# A nanobody against a DUF4878 domain-containing protein from Bacteroidota

Target sequence: MNKFVLAALLFAGLFFNSCERKLSQNDVENELKKAMTNQLYKGIGNDSSKVKYQVVSVNFFEDKGFYECEFKVHMTSNTTDTTGIMAARISKDFSRVARKY

Starting nanobody: DVQLVESGGGLVQPGGSLRLSCAASGRPVSSSVMGWFRQAPGKEREFVVAIYRLGFTDDAVSLEGRFTISRDNAKNTVYLQINSLRPEDTAVYYCASGSRAFIFPFQSPSDVDYWGQGTLVTVSS

This is the structural model for those sequences.
């Protein structure tokens, strides 16, 4: 096997390792909170003029290609100032949020 | 299929402490939102505390942090610790279970799927 073929295999291995490296717990928490924030505003048509959401914190565990989450969410409006807990599943690439019923 | 049985109620003096227990059967206490409500004489049933599946807790602001919920998964039991008891804490205390997790917290009787029978706490005057 020549040195060019060996170099290509090493290069491909480096790519795969970089793509699959796990995030820290803090990095995962920040991505989950960001994904949930985006989903909350998407649910109201991205109209933040009347309702403000703050995703304060998250508890989660990893299960079968997704994160099972509970979020503490502070919501404010002209008539409401409340905090509640929302459950959701979030894909490991943080692109899909499914709320639990 | 879910049953909730409260215990630990009784007569206590003002300033005292009491721990109530809620033994659950039919499903794990860790699989749902668990909470405590109370009903004082002549009043509506009101929220006290809740614990969510992954460990967040809520308490009624008016109770000034005197009420704490905890959970023992091995015994399938939740607890209510009541400190600095006042005469106005006299009520029937109900264990409650619900499956809904929403942006509006588990704080209304309408959020409850299963109730216990209640245990009476009387704070002497």
């Amino acid at each position: 096997m020549n040195k060019f073929v060996l170099a290509a295999l090493l290069f491909a291995g480096l790519f795969f390792n970089s793509c699959e490296r796990k995030l820290s717990q803090n990095d995962v928490e920040n991505e989950l909170k960001k994904a949930m924030t985006n989903q909350l505003y998407k649910g109201i048509g991205n109209d933040s003029s009347k309702v403000k959401y703050q995703v304060v914190s998250v508890n989660f565990f990893e299960d079968k290609g997704f994160y099972e989450c509970e979020f503490k969410v502070h919501m404010t409006s002209n008539t409401t100032d409340t905090t509640g807990i929302m459950a959701a599943r979030i894909s490991k690439d943080f692109s899909r949020v499914a709320r639990k019923y | 299929d879910v049953q909730l049985v409260e215990s630990g109620g009784g007569l206590v003096q003002p300033g005292g402490s009491l721990r109530l227990s809620c033994a659950a059967s039919g499903r794990p206490v860790s699989s749902s939102v668990m909470g405590w409500f109370r009903q004082a004489p002549g009043k509506e049933r009101e929220f006290v505390v809740a614990i969510y599946r992954l460990g967040f807790t809520d308490d009624a602001v008016s109770l000034e942090g005197r009420f704490t919920i905890s959970r023992d998964n091995a015994k399938n039991t939740v607890y209510l610790q009541i400190n600095s008891l006042r005469p106005e804490d006299t009520a029937v205390y109900y264990c409650a279970s619900g499956s809904r997790a929403f942006i509006f917290p588990f704080q209304s009787p309408s959020d409850v799927d299963y109730w216990g029978q209640g245990t009476l706490v009387t704070v002497s005057s």

The site lies mostly on the target's strands, taking in S57, N59 to F61, E68 to E70, K72, M75 and T82 to A87, with loop residues K100 and Y101 alongside. Numbering is sequential along each chain, with no antibody scheme applied. All structures and binding outcomes here are computed predictions, with no measured affinities behind them.

In the starting nanobody's CDR2, L54 and F56 lie around target N59 and E70, Y52 rests on target I85, and R53 forms a salt bridge with target E68 while sitting near the like-charged K100. In CDR3, I103, F104 and P105 meet target M86, M75/T82 and G84, respectively. Swaps are always in the nanobody, and each variant is built on and compared with the template, the best design so far.

## CDR2 and CDR3 across the strands

The first variant combines F56Y and P105L, and predicted binding is reduced. In the template, F56 spreads over target S57, N59, E70, K72 and I85, while P105 sits against G84. The variant has no reliable placement on the target, so neither the added hydroxyl nor the larger leucine can be singled out. The starting design remains the template.

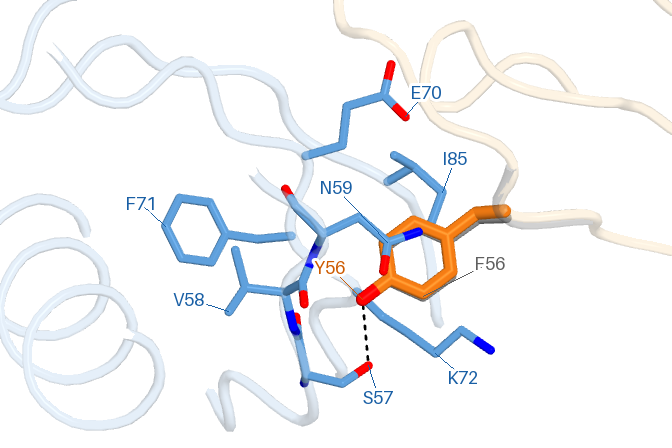
F56Y near target S57, N59, E70, K72 and I85, with the old side chain in gray, the new one in orange and target residues in blue. Here and below, any dashes link polar atoms that lie close in one sampled model; the text follows the consensus of the predictions, so the two can differ.

F102Y with P105N gives a predicted gain. F102 only grazes target I85 and M86, and Y102 holds no consistent contact. N105 brushes T83 and G84 where proline rested on G84, and nanobody F104 loses touch with target M75. These contacts do not explain the gain. Both swaps enter the template.

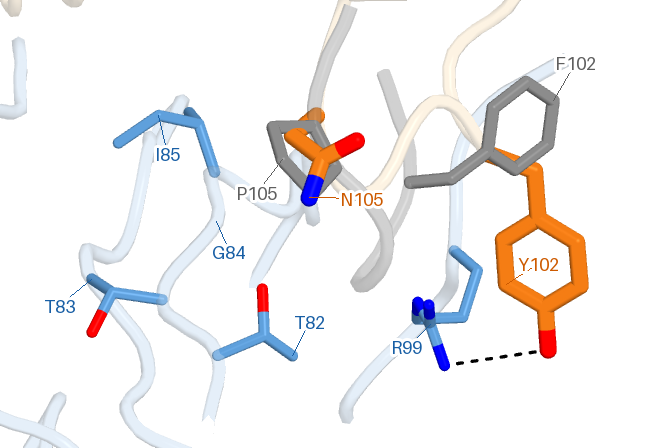
F102Y and P105N, with target T82 to I85 and R99.

With Y52V and F56H together, the modelled interface deteriorates sharply. The template's Y52 leans on target I85, and its F56 now covers S57 to N59, E70 to K72 and I85. No dependable binding arrangement emerges for the variant. Shrinking both aromatic neighbors of I85 may remove too much surface, though the shares of the loss are unknown.

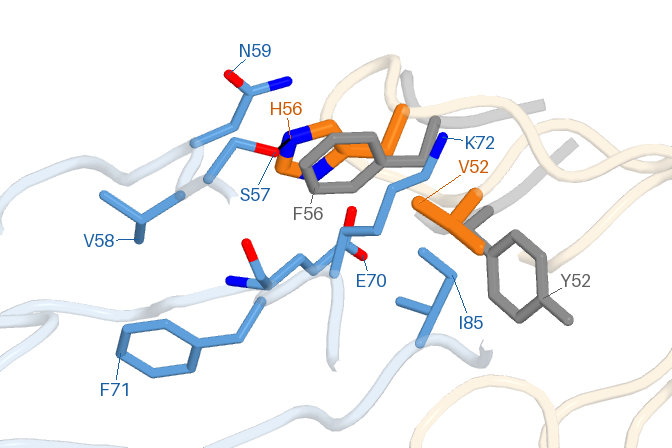
F56H and Y52V, with target S57 to N59, E70 to K72 and I85.

## CDR3 along target T82 to M86

N105Q alone produces a large predicted gain. Where asparagine only skims target T83 and G84, glutamine hydrogen-bonds to T82 and to the backbone of T83. The extra methylene probably lets the same amide group reach partners that were just too distant. Nanobody Y102 also settles against target K100. Q105 is carried forward.

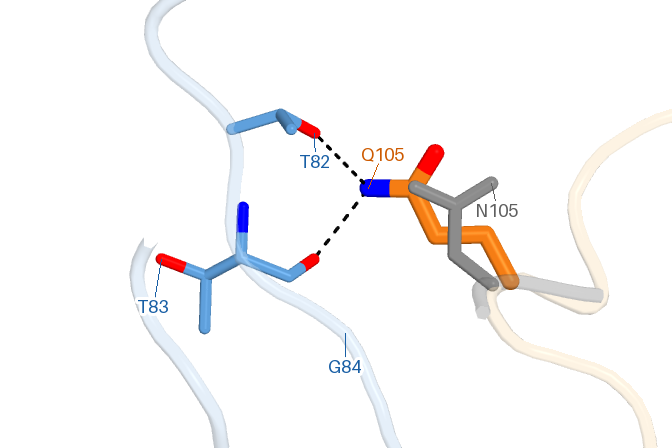
N105Q beside target T82, T83 and G84.

Predicted affinity is much lower with F104L. The template's F104 lies along target T82 to M86 and makes a backbone-to-backbone hydrogen bond with I85. Leucine keeps only faint contact with G84 and I85, and that bond is gone. Hydrophobicity alone seems insufficient here: the broad, flat ring may be what seats the loop's backbone against the strand.

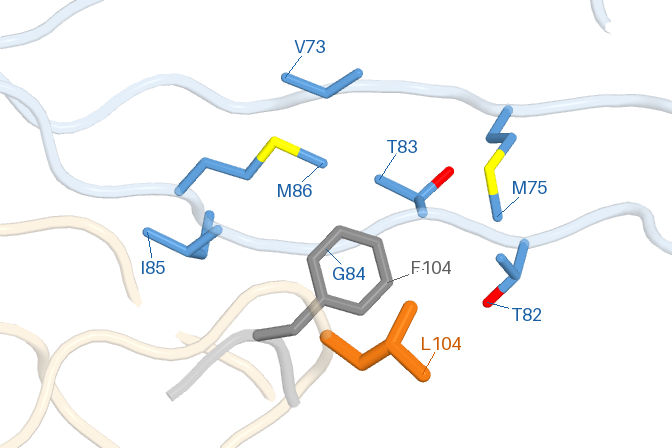
F104L among target V73, M75 and T82 to M86.

Pairing L54F with F104L brings a large predicted loss. The template's L54 nestles against target N59, F61, C69 and E70, with backbone hydrogen bonds to N59 and E70, while F104 holds the I85 strand. The variant's position on the target is uncertain. Since F104L is costly by itself, this says little about phenylalanine at 54.

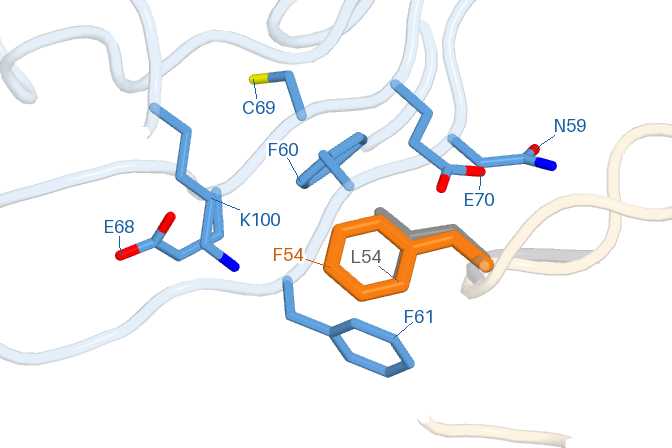
L54F near target N59 to F61, E68 to E70 and K100.

Under F104V, predicted binding is greatly reduced. Valine touches target M86 and Y101, giving up phenylalanine's run along T82 to I85 and the backbone bond to I85. Nanobody Q105 also loses its hydrogen bond to target T82. As with leucine, a smaller aliphatic side chain appears unable to hold CDR3 in place, and the effect reaches the neighboring residue.

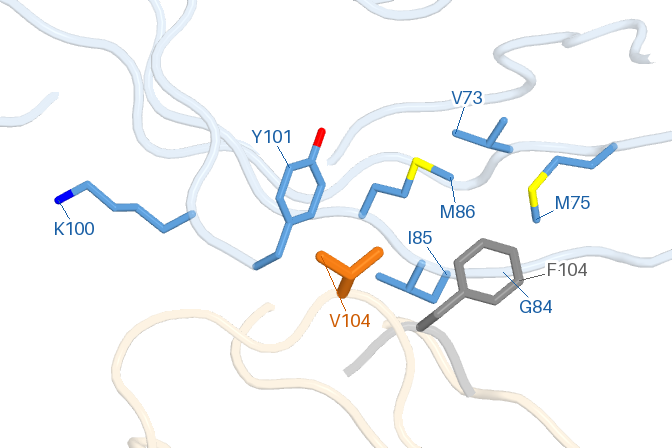
F104V, with target M75, G84 to M86, K100 and Y101.

## Around target E70 and I85

The single swap F56E makes the modelled interface deteriorate severely, leaving no trustworthy docked structure. F56 covers the target strands around N59, E70 and K72. Glutamate removes that cover and would bring a negative charge close to target E70. Repulsion is a plausible cause, which the nearby K72 apparently does not offset.

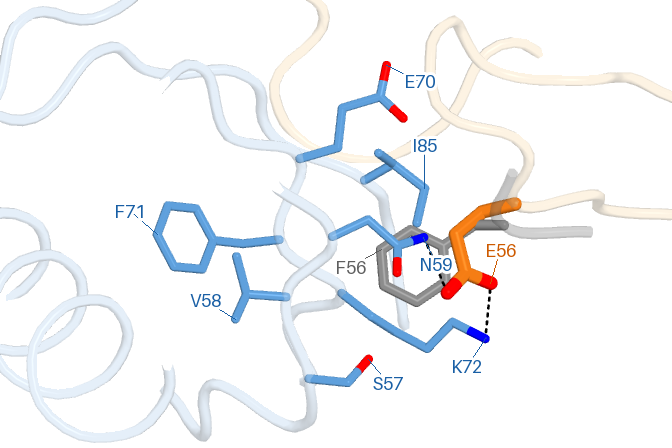
F56E near target S57 to N59, E70 to K72 and I85.

For Y52E with F104L, predicted affinity is far lower. Both original rings contact target I85, and the variant finds no well-defined position. A carboxylate is generally a poor partner for isoleucine, but F104L could account for the result unaided.

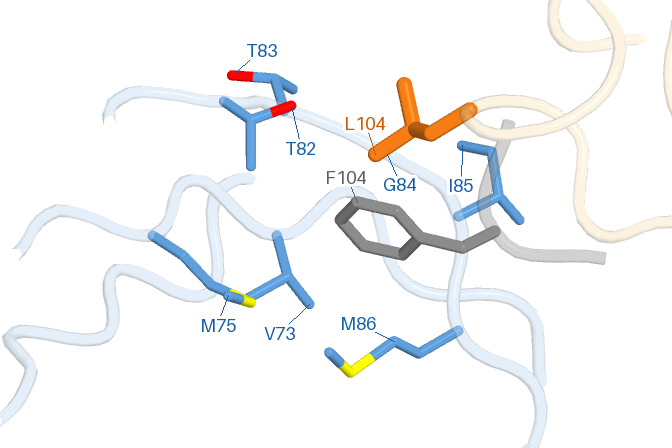
F104L with target M75 and T82 to M86, the variant laid onto the earlier design's pose.

A large predicted loss follows L54K with I103F. L54 fills the patch by target F61 and C69, whereas I103 makes only glancing contact with target I85 and Y101. The variant cannot be placed with confidence. Lysine might seem suited to target E68 and E70, but it would also bring charge onto a partly nonpolar patch; the added bulk at 103 may matter too.

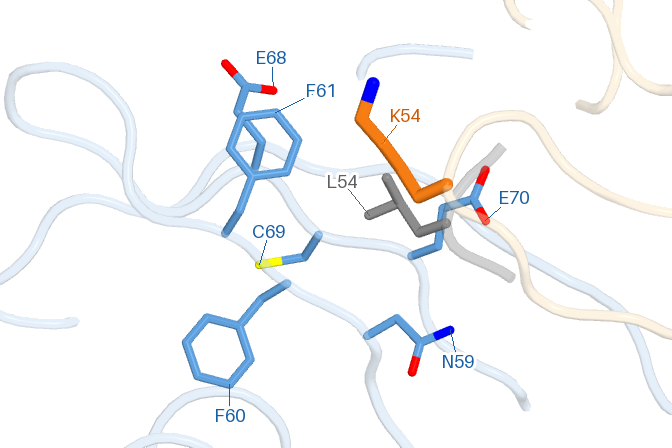
L54K near target N59 to F61 and E68 to E70.

Y52K together with I103P leaves predicted binding much reduced, with no settled arrangement on the target. Lysine replaces the ring that rests on target I85. Although I103 contributes little contact, proline restricts the backbone immediately before nanobody F104. Either change could be responsible.

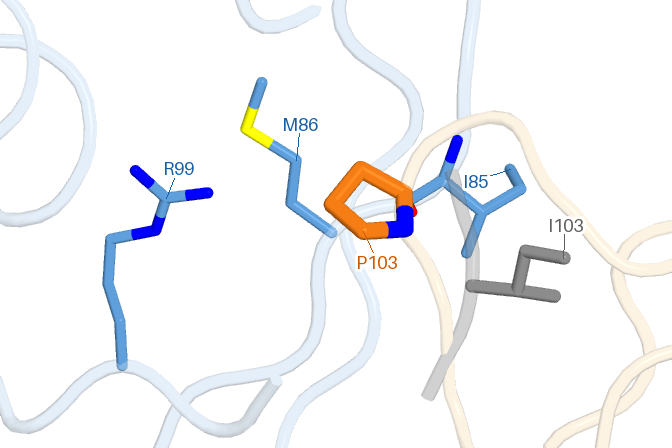
I103P near target I85, M86 and R99.

## CDR3 positions 102 to 105 and their CDR2 partners

When Y102G is combined with Q105P, the modelled interface deteriorates markedly. Y102 lies against target A87, K100 and Y101, while glycine merely brushes I85 and M86. Proline stays loosely near T82 to G84 but cannot supply glutamine's hydrogen bonds. Nanobody F104 loses its T83 contact and its backbone bond to I85, suggesting that the whole loop shifts. Nanobody R53 regains the starting design's salt bridge with target E68, along with its closeness to K100, without rescuing the variant.

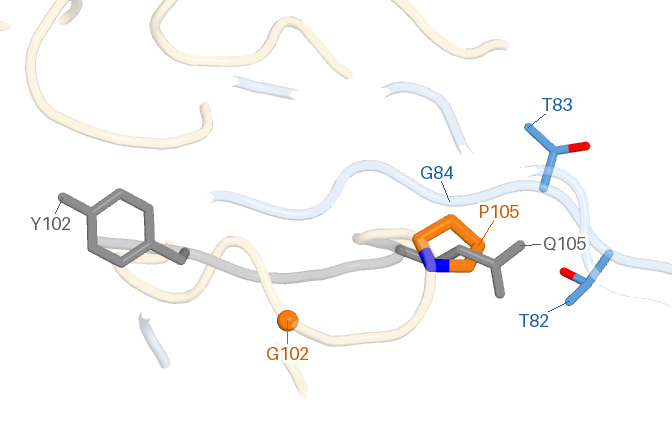
Y102G and Q105P with target T82 to G84, the old binder laid onto the new pose.

F56N plus F104G yields a heavy predicted loss and no reliable model of the complex. Each loop loses a ring, one over target N59 and E70, the other along T82 to M86. Given the leucine and valine results, glycine at 104 may be enough to explain this, so asparagine at 56 cannot be judged separately.

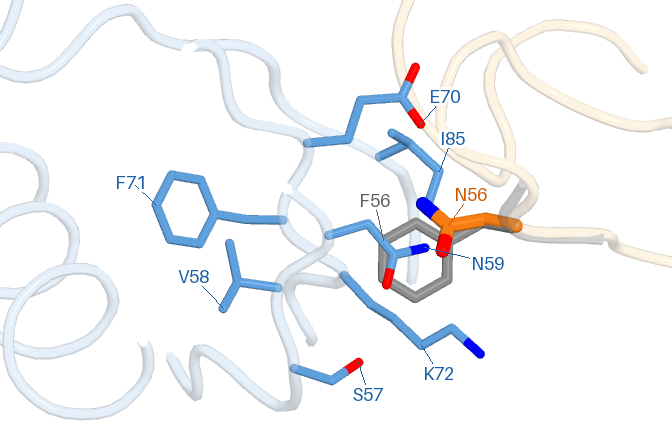
F56N with target S57 to N59 and E70 to K72, the variant laid onto the earlier design's pose.

Predicted affinity is much lower for L54Y with Y102E. Y54 keeps the backbone bonds to target N59 and E70 and still lies on F61, C69 and E70, trading packing on N59 for E68. E102 retains only a light touch on target Y101, losing tyrosine's contact with A87 and K100. The larger contact change is at 102, which hints at the source of the loss without isolating it.

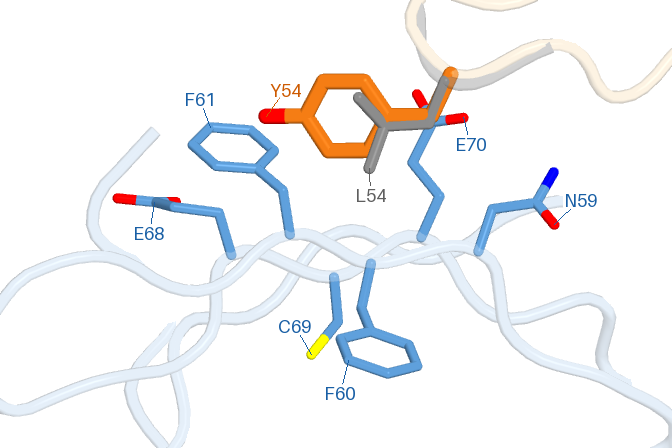
L54Y beside target N59 to F61 and E68 to E70.

## CDR2 along target E70 to K72

With F56T and G98A, the modelled interface improves. Threonine covers less of the target than phenylalanine, but hydrogen-bonds to N59 and E70, adds a backbone bond to E70, and packs against E70 and K72. Nanobody G55 and T57 gain backbone bonds to target E70 and K72, respectively. In exchange, L54 loses its backbone bond to N59, and F104 its contact with T82 and T83.

A small, neutral, beta-branched residue may let CDR2 lie closer along the strand, trading broad cover for hydrogen bonds. Neither G98 nor A98 in CDR3 contacts the target consistently, but an effect on loop shape is possible, so the gain belongs to the pair. Both swaps join the template.

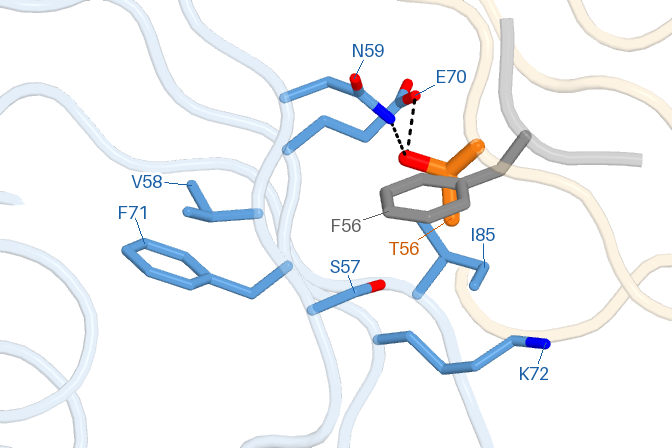
F56T with target S57 to N59, E70 to K72 and I85.

L54A with I103V results in a large predicted loss, and the nanobody's placement becomes uncertain. Alanine is probably too short to reproduce leucine's packing on target N59, F61, C69 and E70. I103 only grazes target I85, making position 54 the likelier cause, although neither swap is tested alone.

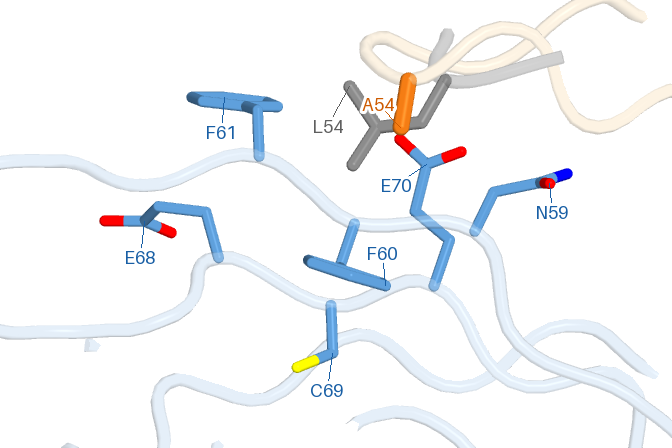
L54A near target N59 to F61 and E68 to E70.

Predicted binding is sharply reduced by L54Y with G55I, which gives no convincing docked arrangement. In the template, both L54 and G55 form backbone hydrogen bonds with target E70. Glycine allows backbone angles that isoleucine resists, so the loop may lose its shape, and the larger ring at 54 could add crowding.

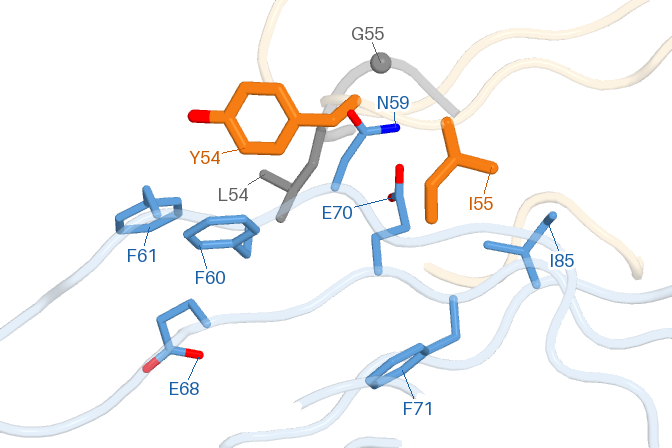
L54Y and G55I with target N59 to F61, E68, E70 and I85, the variant laid onto the earlier design's pose.

Y52V by itself lowers predicted affinity. Valine still contacts target I85 and adds E70, and nanobody T56 now reaches I85, but G55 loses its backbone bond to E70. Tyrosine may therefore help hold CDR2 in shape as well as covering I85. The template keeps Y52.

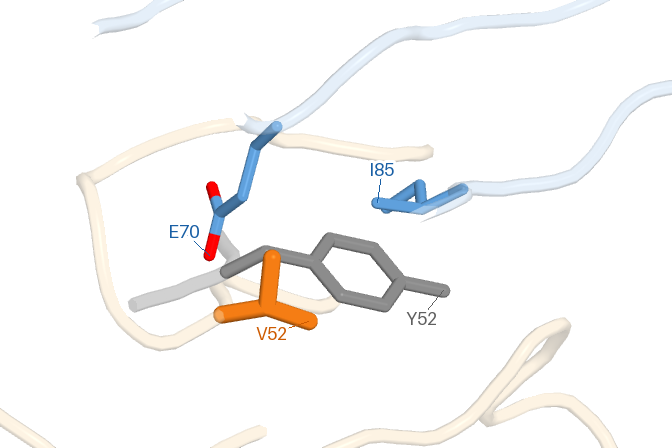
Y52V beside target E70 and I85.

## The resulting interface

The best design overall carries F56T, G98A, F102Y and P105Q. Its predicted binding is greatly improved over the start, and its interface is modelled with confidence.

Final nanobody: DVQLVESGGGLVQPGGSLRLSCAASGRPVSSSVMGWFRQAPGKEREFVVAIYRLGTTDDAVSLEGRFTISRDNAKNTVYLQINSLRPEDTAVYYCASASRAYIFQFQSPSDVDYWGQGTLVTVSS

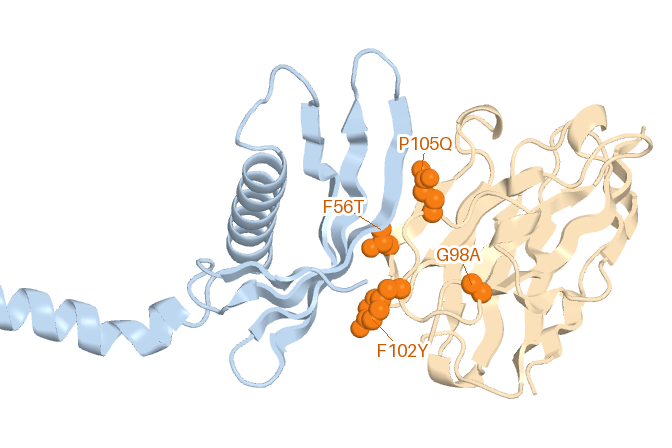
The whole final complex, with the target in pale blue, the nanobody in pale orange and side chains that differ from the start as orange spheres.

The predictions favor a binder that holds the target's strands through backbone hydrogen bonds, supported by closely fitting side chains. In CDR2, the backbone of R53 to T56 bonds to target E70, and that of T57 to K72. Position 56 does best with a small neutral hydrogen-bonding threonine, seen only together with A98. Aromatic Y52 suits target I85. Leucine at 54, against F61 and C69, and glycine at 55 are worth retaining, though their replacements appear only in paired swaps.

In CDR3, the clearest preferences are the ring of F104, which packs on target M75, G84 and M86 while its backbone bonds to I85, and an amide at 105 long enough to reach T82 and T83. Y102 adds aromatic contact with target A87, K100 and Y101, though its contribution is never isolated.

The predictions argue against smaller aliphatic residues at 52 or 104, a negative charge at 56, and shortening Q105. No variant that introduces a charged side chain improves the modelled interface, and the best design does without the salt bridge to target E68.